# Tuning a minibinder against a flagellar brake protein

The target was a flagellar brake protein from Noviherbaspirillum sp. Root189, or possibly one domain of it. The site combined a helix with exposed nonpolar and aromatic side chains, several strands and their neighboring loops.

Target sequence: MRLQVGTRLQVLTVLDIKPVQTFSTLIGYVKNDYLILKTPFGDKGSVTFREGGKLSIRVFSGVSVCTFDVTIQRIFGAPLHYIHVSFPDTILASNLRTAMRVQMNLPATVSTSGSNALSDTPAILRNLSVSGALIESVTELGNEGTTLSISFDTQGMVEVDGLDTAITAQAIIRNSSMRQEDESGDSSRFYCGVEFLDLDPTHQLIFHTLTYQAVIEDRQKIV

Starting binder, 86 residues: DFFDDDDDDADPNYILMKYKPKTKIMYAKFGFLGMIFKYDENGKAEYKNDDGEWETSTSPLFKLIKLLLKLDYPLAEMSYDDLFGN

Here is the predicted structure of the unmutated complex.
Amino acid sequence: MRLQVGTRLQVLTVLDIKPVQTFSTLIGYVKNDYLILKTPFGDKGSVTFREGGKLSIRVFSGVSVCTFDVTIQRIFGAPLHYIHVSFPDTILASNLRTAMRVQMNLPATVSTSGSNALSDTPAILRNLSVSGALIESVTELGNEGTTLSISFDTQGMVEVDGLDTAITAQAIIRNSSMRQEDESGDSSRFYCGVEFLDLDPTHQLIFHTLTYQAVIEDRQKIV
Amino acid sequence: DFFDDDDDDADPNYILMKYKPKTKIMYAKFGFLGMIFKYDENGKAEYKNDDGEWETSTSPLFKLIKLLLKLDYPLAEMSYDDLFGN
């Protein structure tokens, strides 16, 4: 997706004491020379800008939040209010994939601690992200706030020689629900949305890798 | 050098990517590791050691980091192309 005329921009001006968020619209650009923006405006009316002032521009690029810094080169007033700013040398991209979930049907085992603890209870990992997972079981796993130990193996999902793919992670139940499969008898299924606690950095790397692979495969299919 | 306080570390799970189109080098910061990497168009991956020097590793952990950087590189390049295009 190319940056188009009319794209809405968030513009953070770096004023001395208080950062001020303003909004603008892209009018155009000449690559490696300059961008042309409508003069940014804030929620409370007038915001002053000066030539040589610095702006931080934030825009969404599909899967990333992109931020870049520019310097105001020229300010134009009546009858049309717009500015020329420098063309950025670099773009800081931050990945929005922390909320993305990879769908899967991965066997897992769940344990809890305490007086009525579960031990090695079968479950299925239905989706996974870097921050949490959806777990399905025929056994009720607990209420919101229950801490789980979840064990599973990502073997075959990440191709790195010598990597230990067996994972045990701590997580906390953030929501739960039950789905009655009344095809006959006692076919209740329990679903728990969990958030990982203090995830091991190696496991974080694996989860990031799974998420990135899914996004790349998705973008390649869109061609 | 490429990551200042404003690129910042509010979420320890973050991965930040700075792509330099003129050199075709991506710099990445993995917040949960506290480490900075660079990755070039030829697939060379390096981390910044405690002395501020770039070096590589053959450990399985670094091989996983290389895989992540390899996956990140086209996304960082695409983010630039999505904004500005050729």

Every structure and outcome here was computed, and none was measured in a laboratory. The binder's helix lay along target L205, T209 and Y212 and ended near target L3 and F87, while its first strand paired with the target backbone at A93. Each round made replacements in the template, the best design up to that point.

## Round 1: F84L

Binder F84, at the helix end, sat among target L3, Y29, F68, F87, P88 and I91. Given F84L, the binder was predicted to bind about as well, and the template stood. Leucine made no steady contact, so the contacts did not explain why losing the ring cost so little.

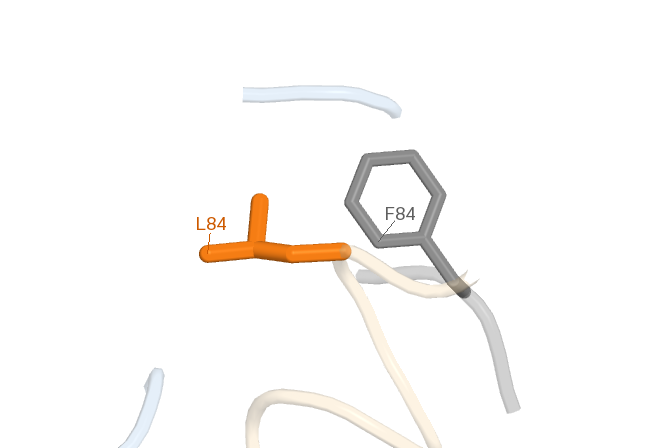
F84L is overlaid with no target residue in range; close-ups show old side chains gray, new ones orange and target residues blue. Throughout, dashed lines are the polar contacts of just the one model drawn; some don't hold up in repeat predictions, and the text doesn't count them.

## Round 2: F84Y and G85A

F84 was replaced again, along with loop residue G85, which grazed target R2, Y29 and K31. This form performed on a par with the template in prediction and was not kept. Neither new residue held a contact, and backbone hydrogen bonds to target R2 and L3 disappeared, suggesting that this template tolerated a looser tail.

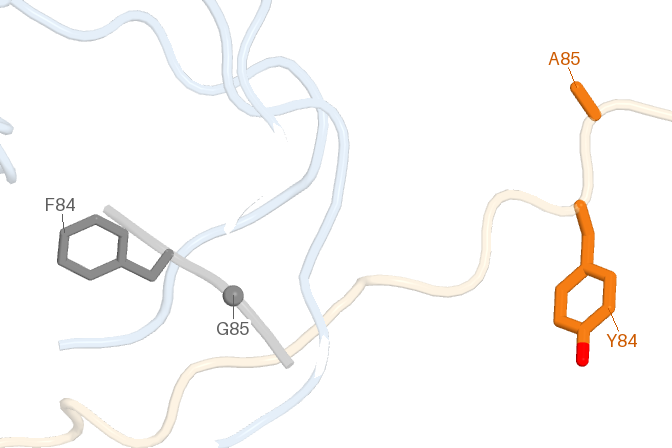
F84Y and G85A are overlaid, with no target residue close enough to draw.

## Round 3: Y14Q

Y14, in the loop before the first strand, had no steady target contact. Following Y14Q, the complex showed improved predicted binding, and this became the template. Glutamine only brushed target S94, while binder P60 gained target L163. The benefit may have been indirect.

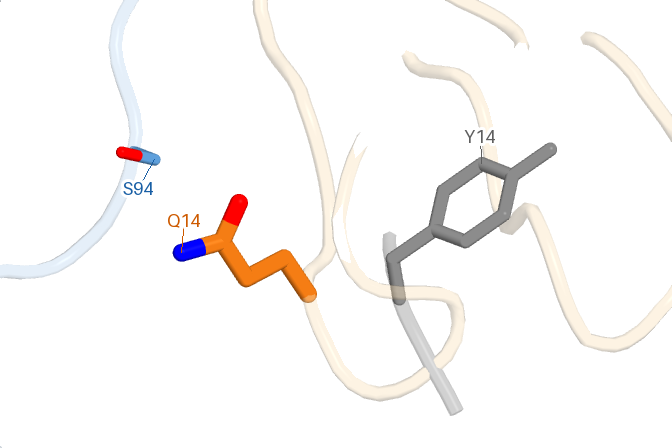
Y14Q is shown beside target S94.

## Round 4: F32V and L71V

Loop residue F32 covered target P201, Q204, L205 and H208, and helical L71 touched target Y212 and I216. Under these replacements, modeled binding was worse, and both were dropped. V71 kept its partners, but V32 reached only P201 and Q204. Reduced coverage may have mattered in this template, though the two effects could not be separated.

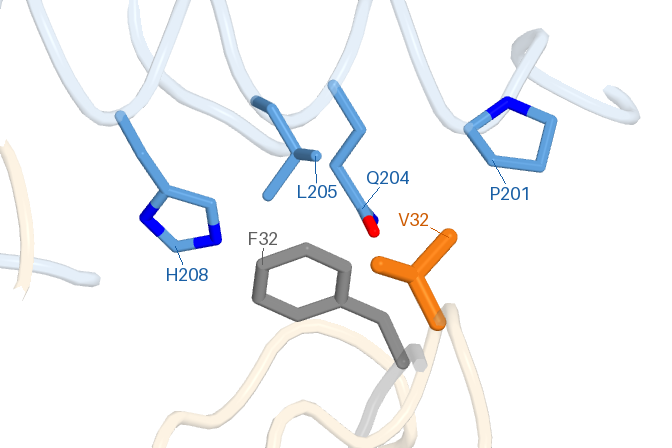
F32V is shown with target P201, Q204, L205 and H208.

## Round 5: P12Y, L64F and L83A

Loop residue P12 had no steady contact. In the helix, L64 nestled among target V160, L163, L205, I206 and T209, and L83 against target L3, V59, S61, C66 and I91. After these replacements, predicted affinity was far lower, and the variant was discarded. No reliable pose emerged. Crowding one hydrophobic patch while emptying another was a plausible cause, but no replacement was tested alone.

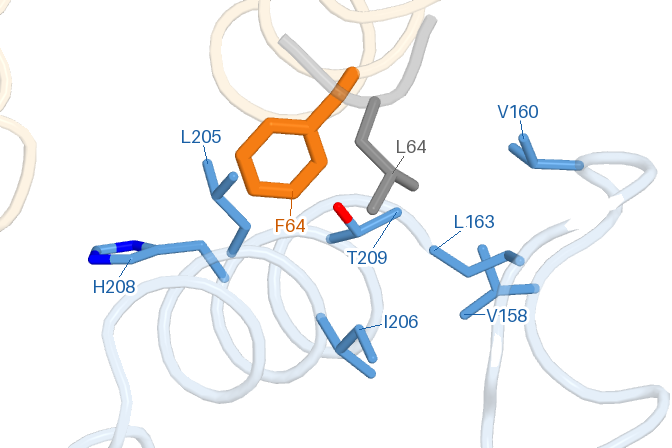
L64F is laid onto the earlier pose among target V158, V160, L163, L205, I206, H208 and T209.

## Round 6: I65L

Helical I65 rested on target L205. The modeled complex suggested that I65L loosened binding, so isoleucine stayed. Leucine touched the same residue, leaving the contacts uninformative; perhaps its different branching fitted less well.

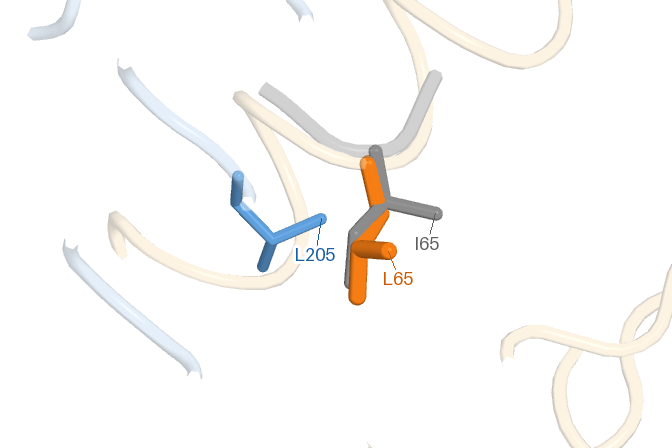
I65L is shown against target L205.

## Round 7: K24G, L75F and D81K

K24, in the second strand, had no steady contact. In the helix, L75 touched target V63 and N95, and D81 grazed target R2. Given all three replacements, the binder was expected to bind better, and they entered the template. F75 now met target L3, Y29, F87 and I91, while G24 and K81 held no contacts. An aromatic ring plausibly suited that greasy cluster, although the gain belonged to the trio.

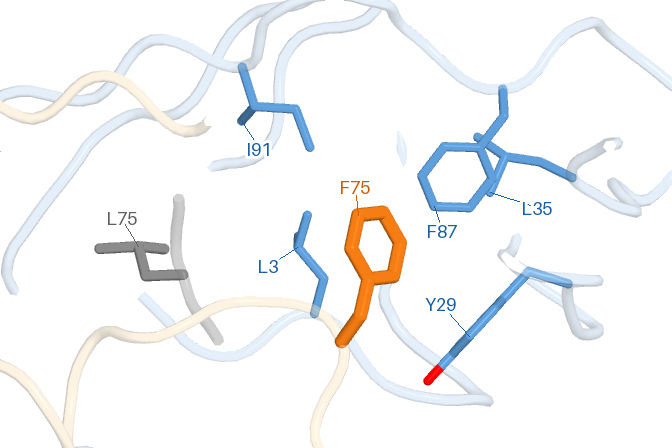
L75F is overlaid near target L3, Y29, L35, F87 and I91.

## Round 8: K20N, F32V and L71V

K20, in the first strand, hydrogen-bonded to target T90, while F32 and L71 lay on the target helix as before. This form performed far worse than the template in prediction and was set aside. N20 lost the hydrogen bond, V32 lost target H208, and V71 lost target I216. Shortening three contacting side chains together may have removed more than this template could spare.

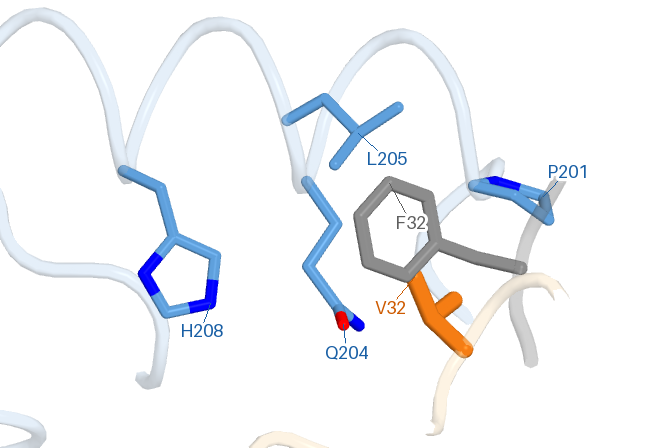
F32V is shown facing target P201, Q204, L205 and H208.

## Round 9: K20N

Here only K20, with its hydrogen bond to target T90, was replaced. Following K20N, the complex showed impaired predicted binding, and lysine stayed. Asparagine still touched T90 but made no bond, probably because it was too short. That seemed costly in a pose where lysine could make one.

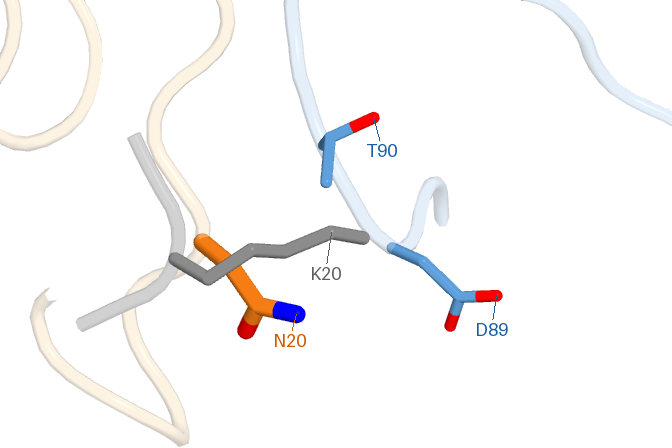
K20N is overlaid beside target D89 and T90.

## Round 10: K20N, F32V and A76M

The replacements of K20, on target T90, and F32, on the target helix, were joined by one at helical A76, which skimmed target R2 and Y29. Under this combination, computed binding was worse, and it was not adopted. M76 reached target I91 and A93, but the T90 bond and position 32's contacts with target L205 and H208 were gone. K20N alone could have accounted for the decline.

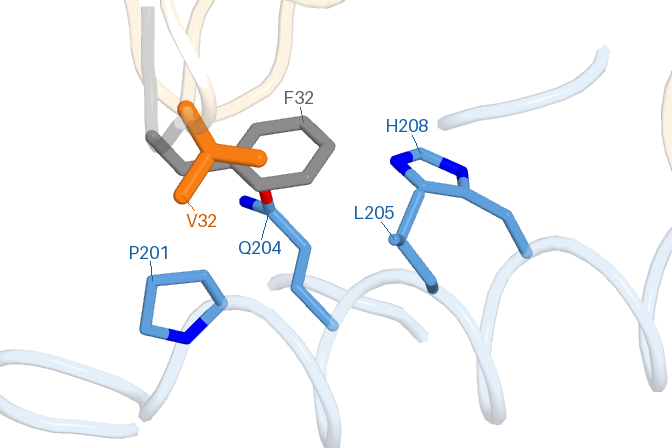
F32V appears with target P201, Q204, L205 and H208.

## Round 11: F32V, E41K and D72L

F32 still covered the start of the target helix, and loop residue E41 formed a salt bridge with target K31. Helical D72 hydrogen-bonded to target M1 and touched target Y212. After these replacements, predicted affinity was higher, giving a new template.

V32 kept only target P201 and Q204, K41 lost the salt bridge, and L72 kept Y212. Binder P12 and N13 gained hydrogen bonds to Q204. Leucine may have suited the tyrosine ring better than a carboxylate did, but no single replacement could be credited.

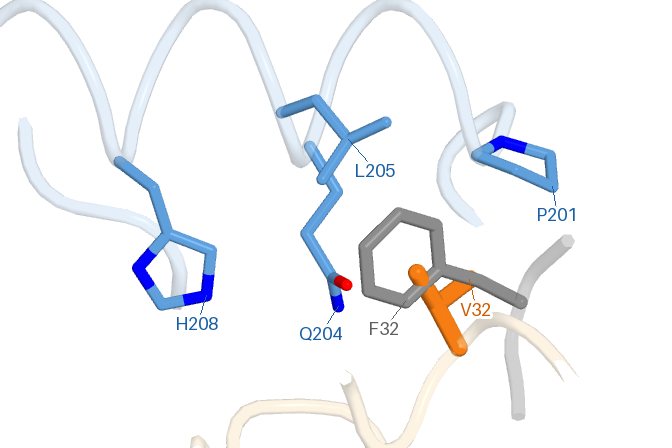
F32V is drawn alongside target P201, Q204, L205 and H208.

## Round 12: P21G

P21, just past the first strand, lightly touched target D89 and T90. The modeled complex suggested that P21G left binding about unchanged, so proline remained. Glycine, which has the backbone NH that proline lacks, hydrogen-bonded to D89, as did binder K22. Added flexibility may have offset those bonds.

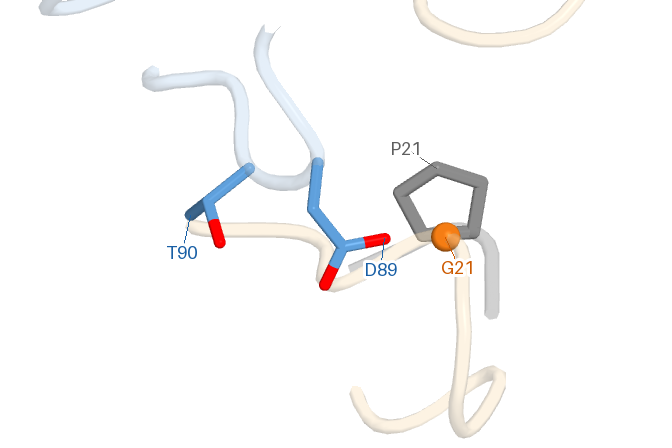
P21G is shown with target D89 and T90.

## Round 13: K20N and L71V

K20 now touched target T90 without a hydrogen bond, and L71 contacted target T209, Y212, Q213 and I216. Given both replacements, the binder was predicted to bind better, and the pair was carried forward. N20 kept T90, V71 kept Y212 and Q213, and binder M17 and L68 gained target Y212 and L205, respectively. Lysine no longer had a bond to lose, and valine may have let the neighboring side chains settle differently.

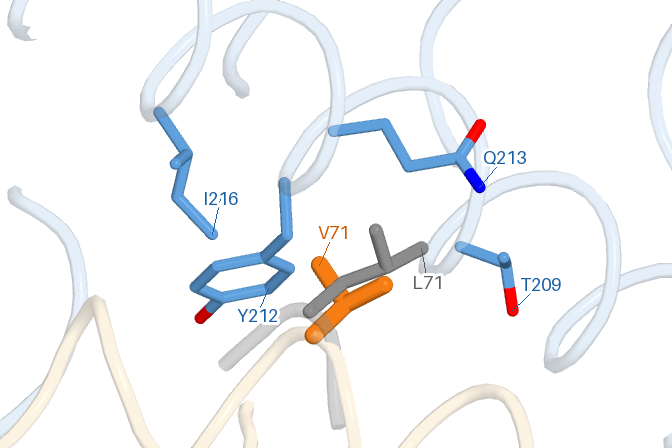
L71V is shown with target T209, Y212, Q213 and I216.

## Round 14: D9S, E46Y and S79E

D9, in a loop, and E46, in the fourth strand, had no steady contacts, while helical S79 hydrogen-bonded to target S64. This form performed level with the template in prediction and was not retained. S9 and Y46 stayed off the interface. E79 bonded to target S61 and S64 and formed a salt bridge with target R219, but the cost of desolvating its charge, or packing lost elsewhere, may have canceled the benefit.

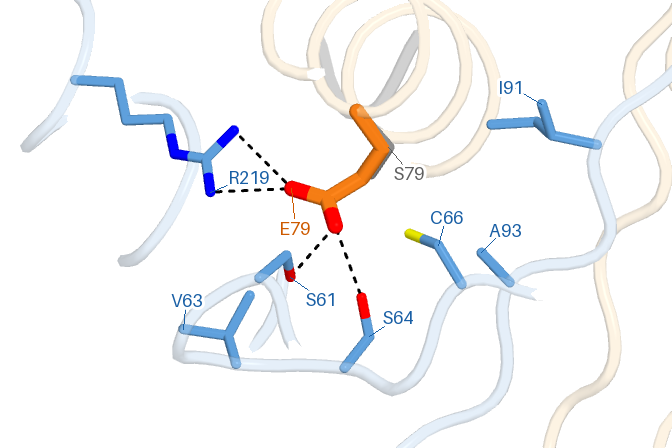
S79E is shown among target S61, V63, S64, C66, I91, A93 and R219.

## Round 15: A76M

A76 now grazed target I91. Following A76M, the complex showed essentially unchanged predicted binding, and alanine stayed. Methionine lay against target I91 and A93, but the binder lost contacts from M17, L68 and S79. It apparently traded one set of interactions for another.

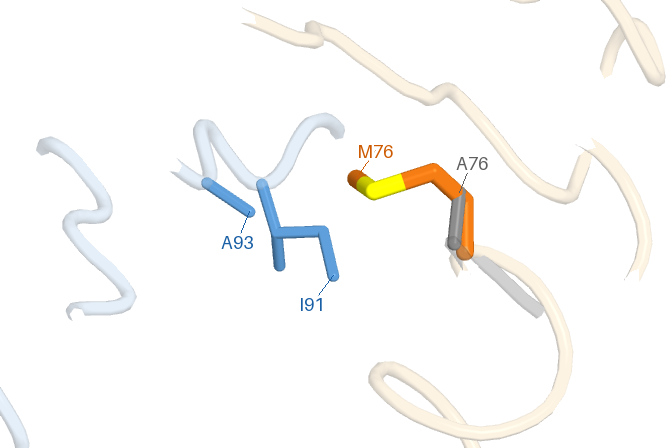
A76M is shown against target I91 and A93.

## Round 16: K18N, Y19N and V32I

In the first strand, K18 leaned on target L92 and Y19 paired with the backbone of target I91; V32 touched target P201 and Q204. Under these replacements, modeled binding was largely unaffected, and the template stood. N18 made only glancing contacts, but N19 preserved the pairing and I32 kept both partners. The backbone probably mattered more here than the side chains.

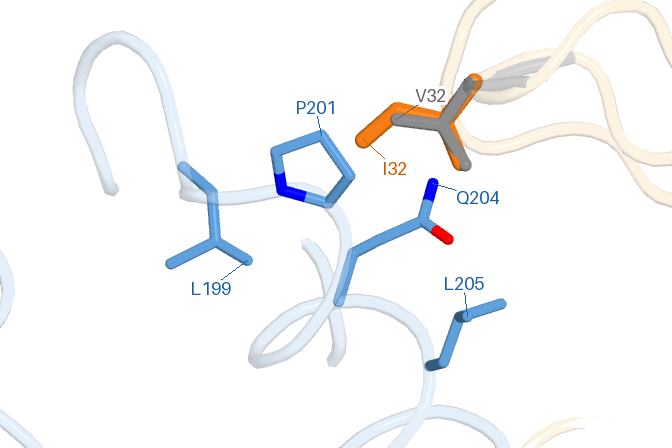
V32I is shown with target L199, P201, Q204 and L205.

## Round 17: M17F, Y80N and F84H

M17 paired with target A93 and also touched target S94 and Y212. Y80 lay on target K31 and I91, and F84 on target L3, Y29, F68, F87 and P88. After these replacements, predicted affinity was much lower, and none was kept. F17 retained only A93, N80 scarcely reached the target, H84 retained only F87, and binder Y19 lost its backbone pairing. The combined losses were the likely cause, since replacing F84 had been tolerated earlier.

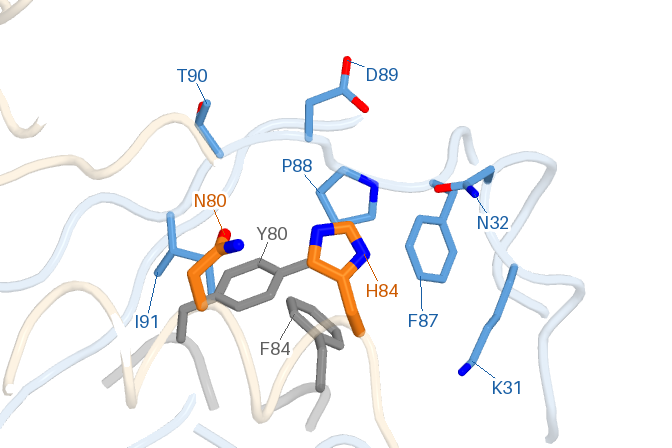
F84H and Y80N are shown near target K31, N32, F87, P88, D89, T90 and I91.

## Round 18: N13D, L68F and F84Y

Loop residue N13 touched target V130 and hydrogen-bonded to target Q204 and H208. Helical L68 rested on target L205, H208 and T209, and F84 occupied its hydrophobic cluster. The modeled complex suggested that these replacements greatly loosened binding, so the template stood. D13 kept only a backbone bond, now to target N95; Y84 kept only target F87; and the new phenylalanine added target Y212. Lost hydrogen bonds or extra bulk between the helices may have shifted the binder, though neither was isolated.

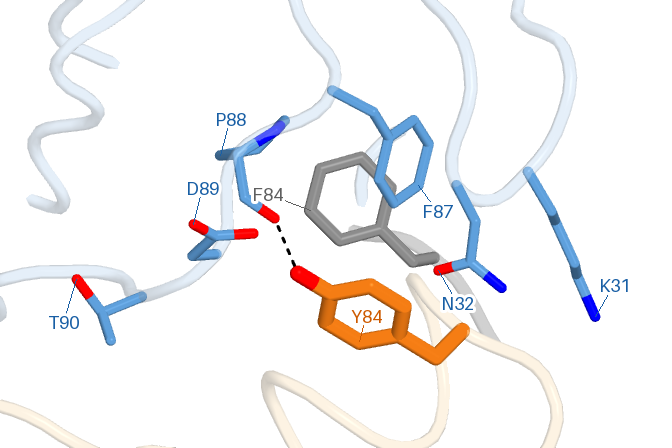
F84Y is overlaid near target K31, N32, F87, P88, D89 and T90.

## The final design

The best design came from round 13 and carried Y14Q, K20N, K24G, F32V, E41K, L71V, D72L, L75F and D81K. It was predicted to bind far better than the start, with a confidently modeled interface. Binder F75 had by then moved onto target V63, Y212, V215 and I216.

Final sequence: DFFDDDDDDADPNQILMKYNPKTGIMYAKFGVLGMIFKYDKNGKAEYKNDDGEWETSTSPLFKLIKLLLKVLYPFAEMSYKDLFGN

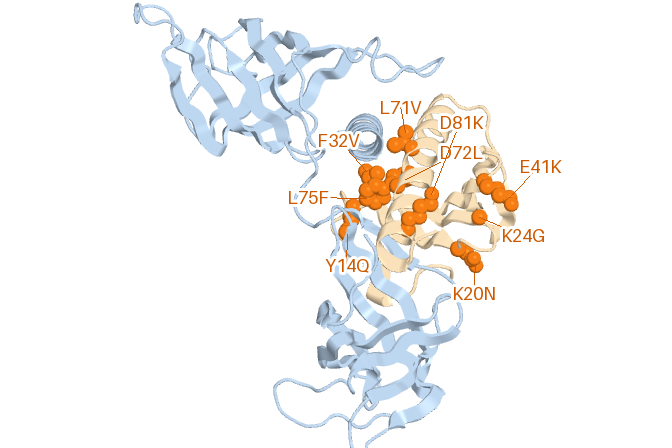
The final complex shows the target in pale blue, the binder in pale orange and side chains that differ from the start as orange spheres.

## What this target wants

The predictions favored a nonpolar binder face along the target helix from L205 to I216: leucines at 64 and 68, isoleucine at 65 and, in the best combination, V71, L72 and F75. They also favored a strand paired with target I91 and A93, with binder M17 reaching target Y212 and binder N13 bonding to target Q204 and H208. Binder Y80, L83 and F84 covered the hydrophobic strand surface, although F84 was replaceable early on.

The combinations to avoid, by prediction, put phenylalanine at binder position 17, 64 or 68 while also stripping contacts from the helix end. Extra contacts from positions 21, 76 and 79 brought no computed gain. The smaller side chains at 20, 32 and 71 were favored only in particular backgrounds, so such replacements need judging again whenever the template changes.